# Reading a minibinder's interface with an Spx/MgsR family regulator

A lone cysteine, in a loop just ahead of a helix, marked the binding site on the target, an Spx/MgsR family RNA polymerase-binding regulatory protein from Cytophagales.

Target sequence: MLTVYGIPNCDTVKKTLDWFKTHNIAYQFHDYRKEGISADKLKEWLAQEPIDKIFNKNSTTFKELSEEIKSSISDEKAAINLMMNSNSIIKRPIVEDGTIKAIGFKADQYKAIFMPDSK

Starting minibinder, 92 residues: GLSKKEAEKILREEAKKLAKYAGLDPEVVFEQAKNPEVFSEDLENIADQSLNYEELFKEFGLSPELAKKAKPTKDFVNAQKGKYADVIKKLQ

Predicted complex (target, then binder):
Amino acid sequence: MLTVYGIPNCDTVKKTLDWFKTHNIAYQFHDYRKEGISADKLKEWLAQEPIDKIFNKNSTTFKELSEEIKSSISDEKAAINLMMNSNSIIKRPIVEDGTIKAIGFKADQYKAIFMPDSK
Amino acid sequence: GLSKKEAEKILREEAKKLAKYAGLDPEVVFEQAKNPEVFSEDLENIADQSLNYEELFKEFGLSPELAKKAKPTKDFVNAQKGKYADVIKKLQ
């Protein structure tokens, strides 16, 4: 089952959901703020993608954290705890179908991944 | 006017910033940014991820006061597209 993770008011999330609807591709939507995210799901993602693709290290909110907290982000457990407690720091959308298929929205990438025969 | 070599240098510098925010390879971002639609998509993905629009605008050389407007993602994307339009055109 294809699942889109994100926050529904974000422009790129809206574009992603509209893209799947337009192309008649069924999906479930997981709203980070309503449903949260489990430690197990975040562990699965970090085994697939580097943390920089999942976690937004370049925000002012992250830069204002103490140096002790920032240095602990290289520790997977600490990064997972931060993402569970501050869902907006998780990159969005993340599109999953068994594994991560896309992060963010890029039209040509989506065509290649989700409609390979439409060429 | 703007030479192709100068345009490449300018776009590479912007691509390094985009790549840092996106967690991507700067060379991949540079090559893909020659397509203005892809450049626009990268800008939008970065802005939509922002936890602090004022800092985002400052980092990309834009007034932080513009970040307080109703549509900061769209304003960011439009400003950056305008700033690099001639650079990208030269490299197409």

All structures and binding outcomes here were predicted by computer, and none was measured. Each step introduced one or more mutations into the parent, meaning the best binder up to that point, and was judged against it.

## Step 1: p.Asp48Ala and p.Lys74Glu

Together, p.Asp48Ala and p.Lys74Glu gave a predicted loss, and the parent was kept. In binder helix 3, Asp48 had nestled against target Cys10, Asp11 and Thr12, hydrogen-bonding to the backbone of the latter two and to the Thr12 side chain. Binder Lys74, in helix 6, had no stable contact. The variant could not be placed reliably, but removing Asp48 seemed the likelier cause, since a carboxylate suits the exposed backbone amides at the start of a helix.

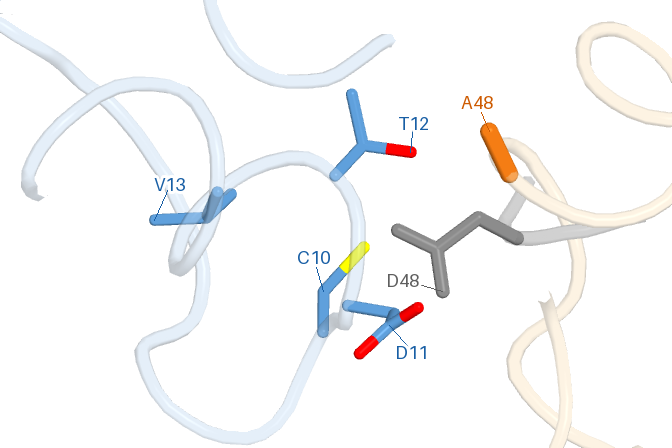
The site of p.Asp48Ala, with the old side chain gray, the new one orange, and target Cys10, Asp11, Thr12 and Val13 blue. Throughout, dashed lines are the polar contacts of just the one model drawn; a bond that most other predictions lack is treated as absent in the text.

## Step 2: p.Leu51Asp

The mutation p.Leu51Asp produced a predicted gain and was carried forward. Leucine in this binder loop had rested against target Ser59 and Ser88. Aspartate lay against target Ser59 and Thr60, and hydrogen-bonded to the backbones and side chains of Thr60 and Thr61. This hydroxyl-rich patch apparently preferred a hydrogen-bond acceptor to a hydrocarbon.

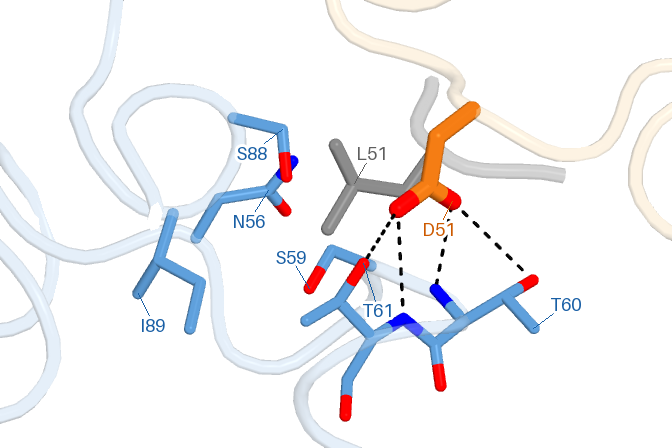
Binder p.Leu51Asp beside target Ser59, Thr60, Thr61 and Ser88.

## Step 3: p.Glu55Met and p.Pro72Ser

Pairing p.Glu55Met with p.Pro72Ser brought a predicted gain, and both entered the parent. In binder helix 4, position 55 traded a salt bridge with target Lys63 for packing against Thr60 and Lys63. The binder's loop residue Ser72 only grazed target Asp11, but neighboring Thr73 now packed against that aspartate and hydrogen-bonded to it, perhaps because removing proline freed the backbone. Binder Asp51 lost contact with target Ser59. Neither mutation could be credited alone.

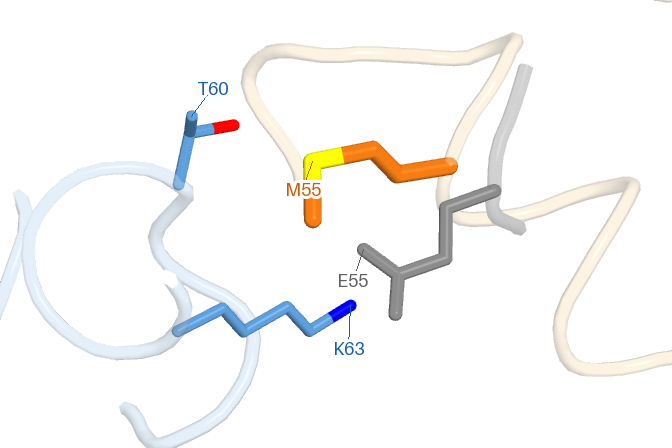
Binder p.Glu55Met with target Thr60 and Lys63.

## Step 4: p.Gly23Trp and p.Gln49Tyr

With p.Gly23Trp and p.Gln49Tyr, predicted binding was essentially unchanged, so neither was retained. Binder Trp23 reached from a loop onto target Pro50, Asp52 and Lys53, where glycine had made little contact. In helix 3, binder Tyr49 stayed against target Lys91 but lacked glutamine's hydrogen bond to the Arg92 backbone. The effects may have canceled, or both may have been small.

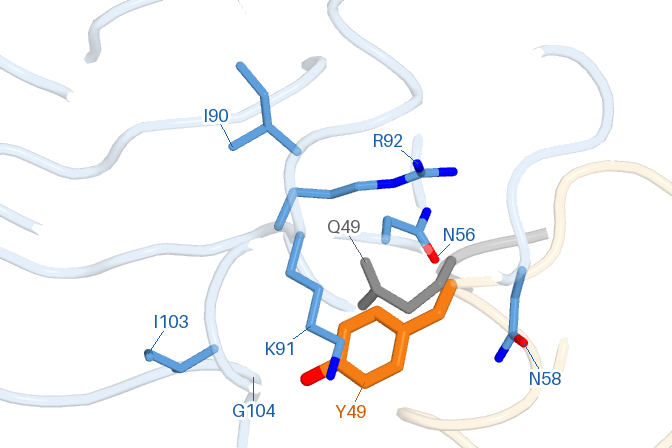
Binder p.Gln49Tyr among target Asn56, Lys91 and Arg92.

## Step 5: p.Glu41Asp and p.Asn45Gly

Combining p.Glu41Asp and p.Asn45Gly caused a large predicted loss, and the parent stood. From binder helix 3, Glu41 had lain along target Lys106 and hydrogen-bonded to the Ala107 backbone. Binder Asn45 had covered target Gly104 and bonded to the Phe105 backbone. No dependable complex emerged, but shortening both side chains plausibly broke these bonds, and glycine may also have weakened the helix.

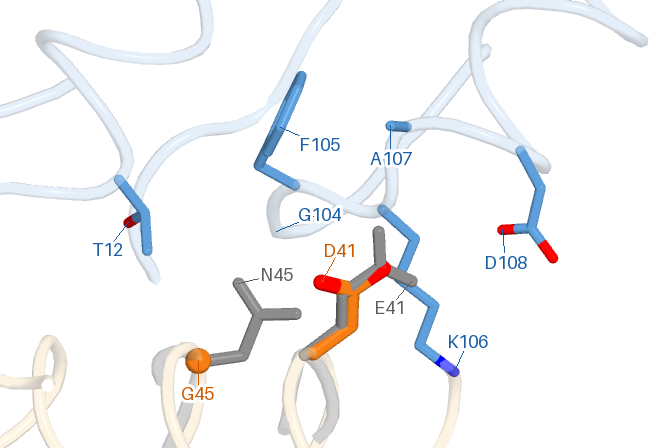
Binder p.Glu41Asp and p.Asn45Gly near target Gly104, Phe105, Lys106 and Ala107.

## Step 6: p.Asp42Gln and p.Gln49His

The pair p.Asp42Gln and p.Gln49His led to a large predicted loss and was dropped. In binder helix 3, position 42 gave up its salt bridge with target Lys106. Binder His49 preserved glutamine's contacts, including the bond to the target's Arg92 backbone, and added packing against Asn56 and Arg92. The salt bridge was the visible casualty, although that did not establish it as the cause.

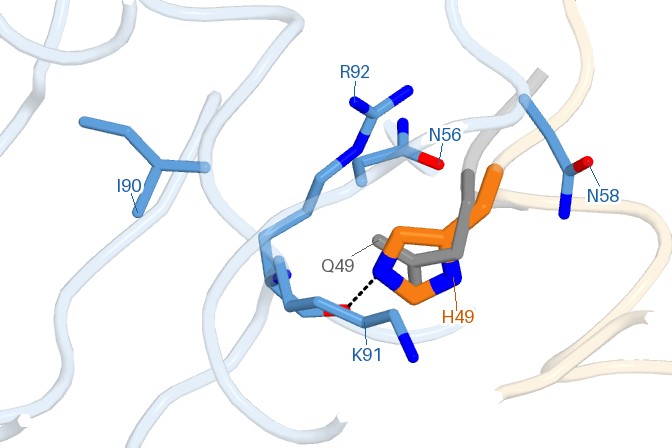
Binder p.Gln49His alongside target Asn56, Lys91 and Arg92.

## Step 7: p.Gly23Val and p.Asp42Gln

Introducing p.Gly23Val with p.Asp42Gln was predicted to be about neutral, leaving the parent in place. Binder Val23 leaned on target Asp52 and Lys53, and binder Asn52 met target Thr60. The salt bridge to target Lys106 disappeared again. Unless the new packing compensated, that bridge was dispensable, which shifted suspicion for step 6 toward binder His49, despite its intact contacts.

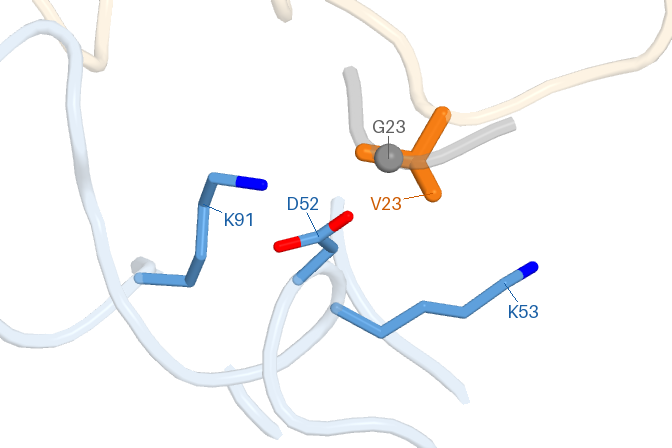
Binder p.Gly23Val near target Asp52, Lys53 and Lys91.

## Step 8: p.Asn45Ile and p.Gln49Glu

For p.Asn45Ile with p.Gln49Glu, the predicted loss was large, and both were discarded. The original binder amides had hydrogen-bonded to the target backbone at Phe105 and Arg92, respectively. Neither isoleucine nor charged glutamate can donate a side-chain hydrogen bond, which offered a possible explanation. The variant had no trustworthy placement, and the two effects could not be separated.

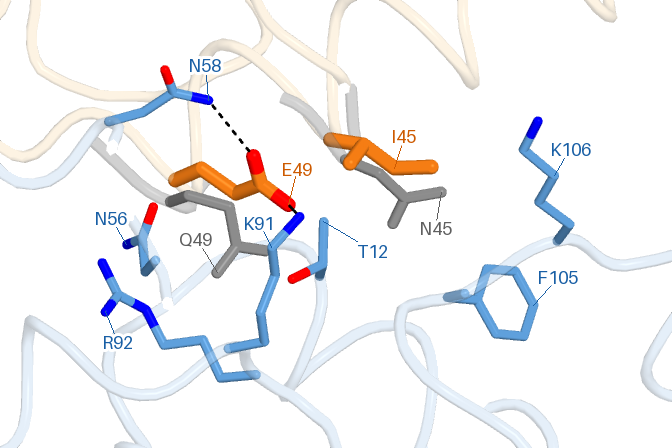
Binder p.Asn45Ile and p.Gln49Glu with target Lys91, Arg92 and Phe105.

## Step 9: p.Gln49Leu

On its own, p.Gln49Leu left predicted binding about level, and glutamine stayed. Binder Leu49 packed against target Asn56 and Lys91 and kept its main-chain bond to Asn56, while the bond to the Arg92 backbone vanished. That bond therefore seemed replaceable by packing, making binder position 45 or the added charge likelier sources of the loss in step 8.

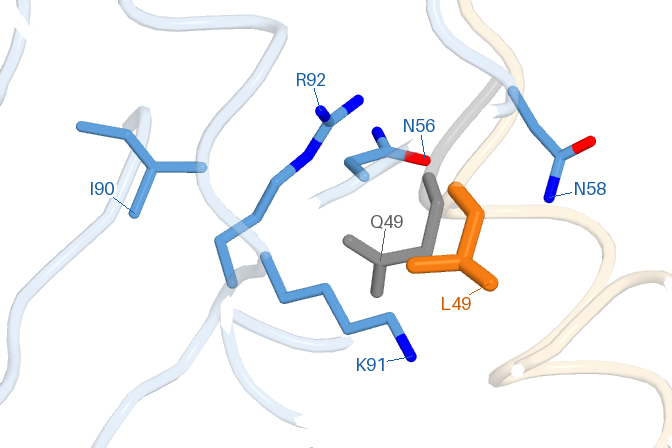
Binder p.Gln49Leu beside target Asn56, Lys91 and Arg92.

## Step 10: p.Tyr21His and p.Ala22Leu

The helix 1 mutations p.Tyr21His and p.Ala22Leu yielded a predicted gain and joined the parent. Binder His21 sat against target Asn58, as tyrosine had, and its backbone picked up a hydrogen bond to target Lys91. Binder Leu22 kept alanine's backbone bond to the same lysine. The helix may have settled more favorably, but these similar contacts did not reveal which mutation helped.

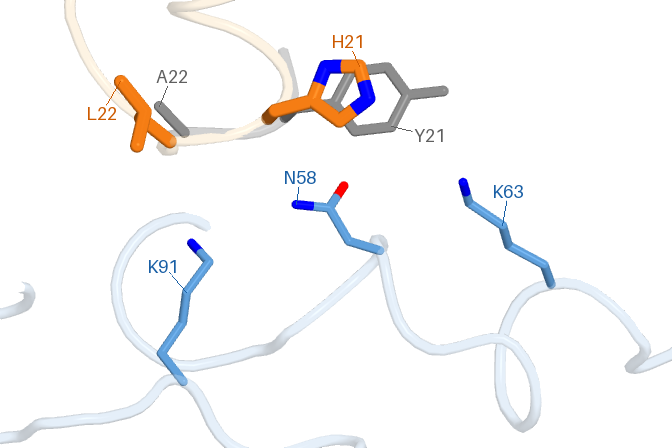
Binder p.Tyr21His and p.Ala22Leu near target Asn58 and Lys91.

## Step 11: p.Met55Glu and p.Thr73His

Applying p.Met55Glu and p.Thr73His resulted in a predicted loss, so the parent remained. Binder Glu55 replaced packing against target Lys63 with the earlier salt bridge. In helix 6, binder His73 lost threonine's hold on target Asp11, and elsewhere binder Glu44 stopped packing against target Thr12 and Lys15. This roughly undid the contacts acquired in step 3, again without separating the two sites.

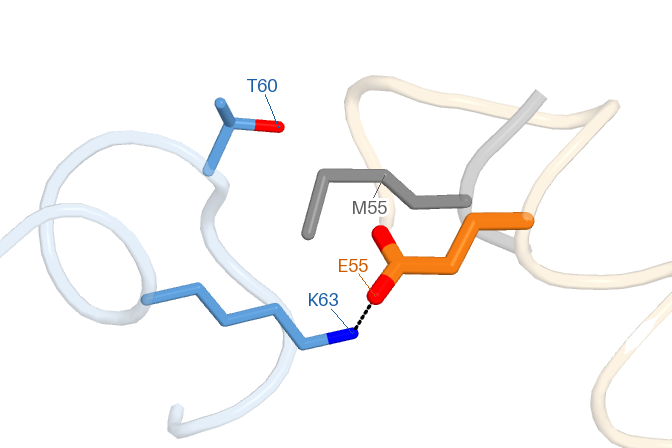
Binder p.Met55Glu beside target Thr60 and Lys63.

## Step 12: p.Asn45Glu

The single mutation p.Asn45Glu incurred a large predicted loss and was rejected. Binder Asn45 had fitted against target Gly104 while bonding to the Phe105 backbone; with glutamate, no convincing bound arrangement was found. This isolated position 45 as sensitive. A longer, charged side chain probably could not substitute for a compact amide so close to the target's main chain.

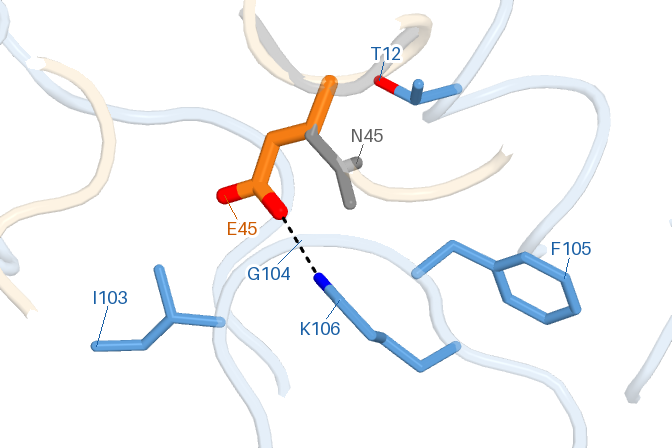
Binder p.Asn45Glu with target Gly104, Phe105 and Lys106.

## Step 13: p.Met55Val

After p.Met55Val, predicted binding scarcely moved, and methionine was retained. Binder Val55 still lay against target Lys63, and a hydrogen bond appeared between Gln32, in binder helix 2, and target Lys106. The hydrocarbon stem of target Lys63 seemed to accept either nonpolar partner.

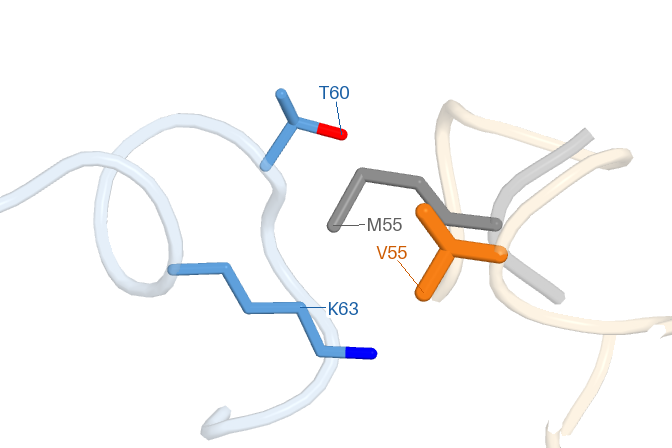
Binder p.Met55Val near target Thr60 and Lys63.

## Step 14: p.Asp48Thr and p.Gln49Asp

The variant carrying p.Asp48Thr and p.Gln49Asp showed a large predicted loss and was set aside. Its position on the target was uncertain. Threonine probably could not reproduce the hydrogen bonds from binder Asp48 to target Asp11 and Thr12, echoing step 1. Binder Asp49 may also have been too short to preserve glutamine's packing against target Asn58 and Lys91.

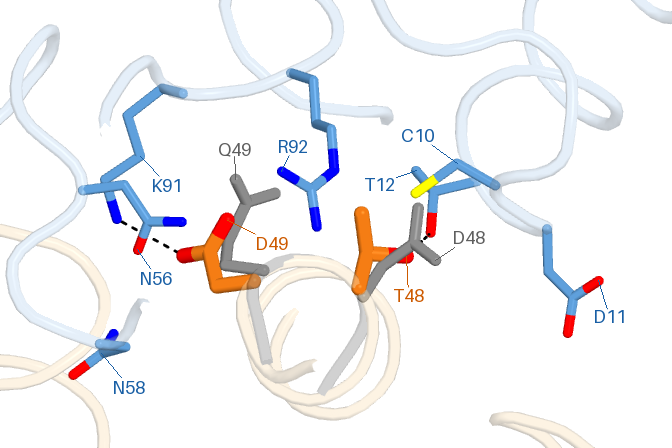
Binder p.Asp48Thr and p.Gln49Asp among target Cys10, Asp11, Thr12, Lys91 and Arg92.

## Step 15: p.Glu41Ala and p.Asp51Leu

From p.Glu41Ala and p.Asp51Leu came a large predicted loss, and neither was kept. The mutations removed the groups through which binder Glu41 had bonded to target Ala107, and binder Asp51 to target Thr60. No reliable complex was obtained. Step 2 suggested that restoring leucine explained some of the loss, while alanine's share stayed unknown.

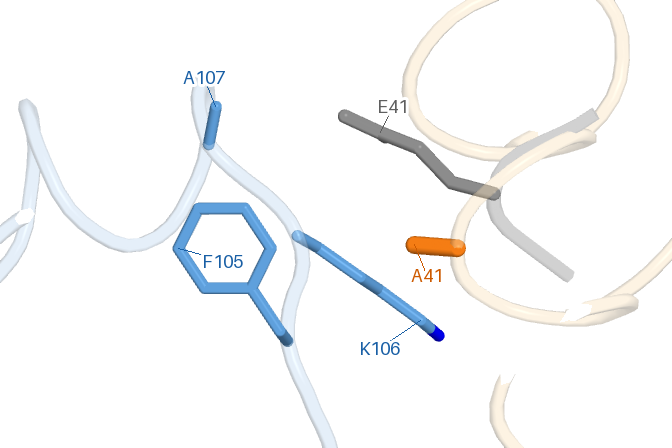
Binder p.Glu41Ala alongside target Phe105, Lys106 and Ala107.

## Step 16: p.Asp42Thr and p.Ile46Thr

In helix 3, p.Asp42Thr and p.Ile46Thr delivered a predicted gain, and both were adopted. Binder Thr42 replaced the salt bridge to target Lys106 with a hydrogen bond, and binder Gln32 also bonded to that lysine. Binder Ile46 had only brushed target Asn58; Thr46 made no lasting contact, but the backbone of binder His21 now bonded to that asparagine. The smaller side chain may have let nearby groups settle, though neither mutation was tested alone.

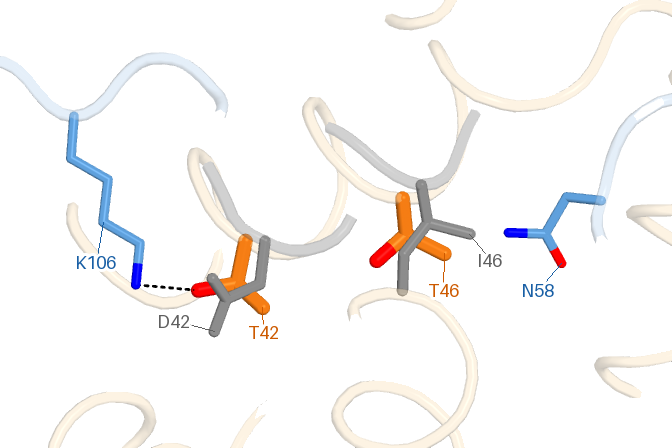
Binder p.Asp42Thr and p.Ile46Thr with target Asn58 and Lys106.

## Step 17: p.Leu22Tyr and p.Asn45Tyr

Adding p.Leu22Tyr and p.Asn45Tyr gave a large predicted loss, and the parent was unchanged. Binder Tyr22 maintained the backbone bond to target Lys91. Binder Tyr45 lay on target Ile103 and Gly104 but lacked the bond to Phe105. Binder His21 also lost its backbone bond to target Asn58, binder Thr42 its bond to target Lys106, and binder Glu44 its packing against target Lys15. A bulky ring at position 45 may have displaced the interface, consistent with that position's earlier sensitivity.

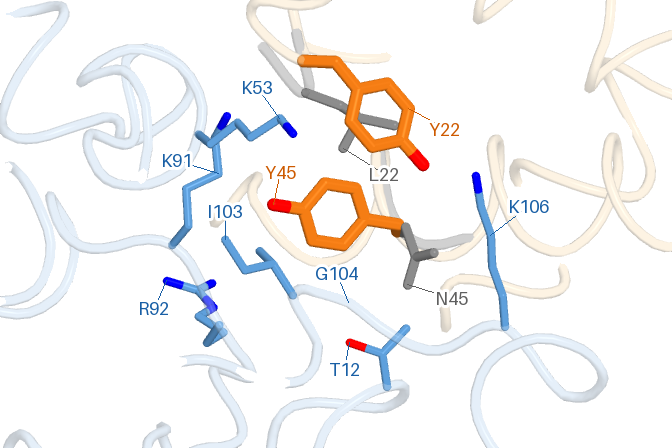
Binder p.Leu22Tyr and p.Asn45Tyr near target Lys91, Ile103, Gly104 and Lys106.

## The resulting design and the target's preferences

The best design came from step 16 and showed a large predicted gain over the start, with a confidently modeled interface. It carried p.Tyr21His, p.Ala22Leu, p.Asp42Thr, p.Ile46Thr, p.Leu51Asp, p.Glu55Met and p.Pro72Ser.

Final sequence: GLSKKEAEKILREEAKKLAKHLGLDPEVVFEQAKNPEVFSETLENTADQSDNYEMLFKEFGLSPELAKKAKSTKDFVNAQKGKYADVIKKLQ

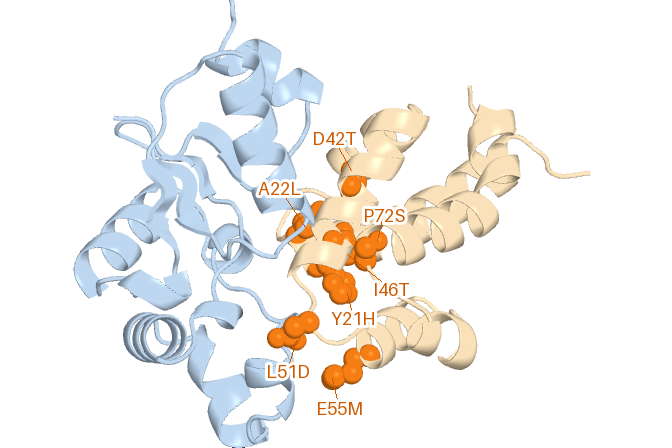
The whole final complex, with the target pale blue, the binder pale orange, and side chains that differ from the start as orange spheres.

Above all, the predictions favored short polar side chains that bonded to the target's backbone: binder Asn45 at target Phe105, binder Asp51 at target Thr60, and binder Asp48 at target Asp11 and Thr12, next to the cysteine. Single mutations supported the first two. The case for Asp48, like the weaker one for binder Glu41 at target Ala107, rested on paired changes.

Around these anchors, the favored binders had a nonpolar residue at 55 against target Lys63 and threonine at 73 against target Asp11. Binder His21 with Leu22, and Thr42 with Thr46, were favored as pairs. Binder position 49 accepted glutamine or leucine against target Lys91, and tyrosine in one combination, while extra bulk at 23 brought no evident benefit.

The predictions argued against replacing binder Asn45 or removing the carboxylates at 48 and 51 and, less certainly, against histidine or an acid at 49. They favored keeping those bonds to the target's backbone intact and adjusting the packing around them.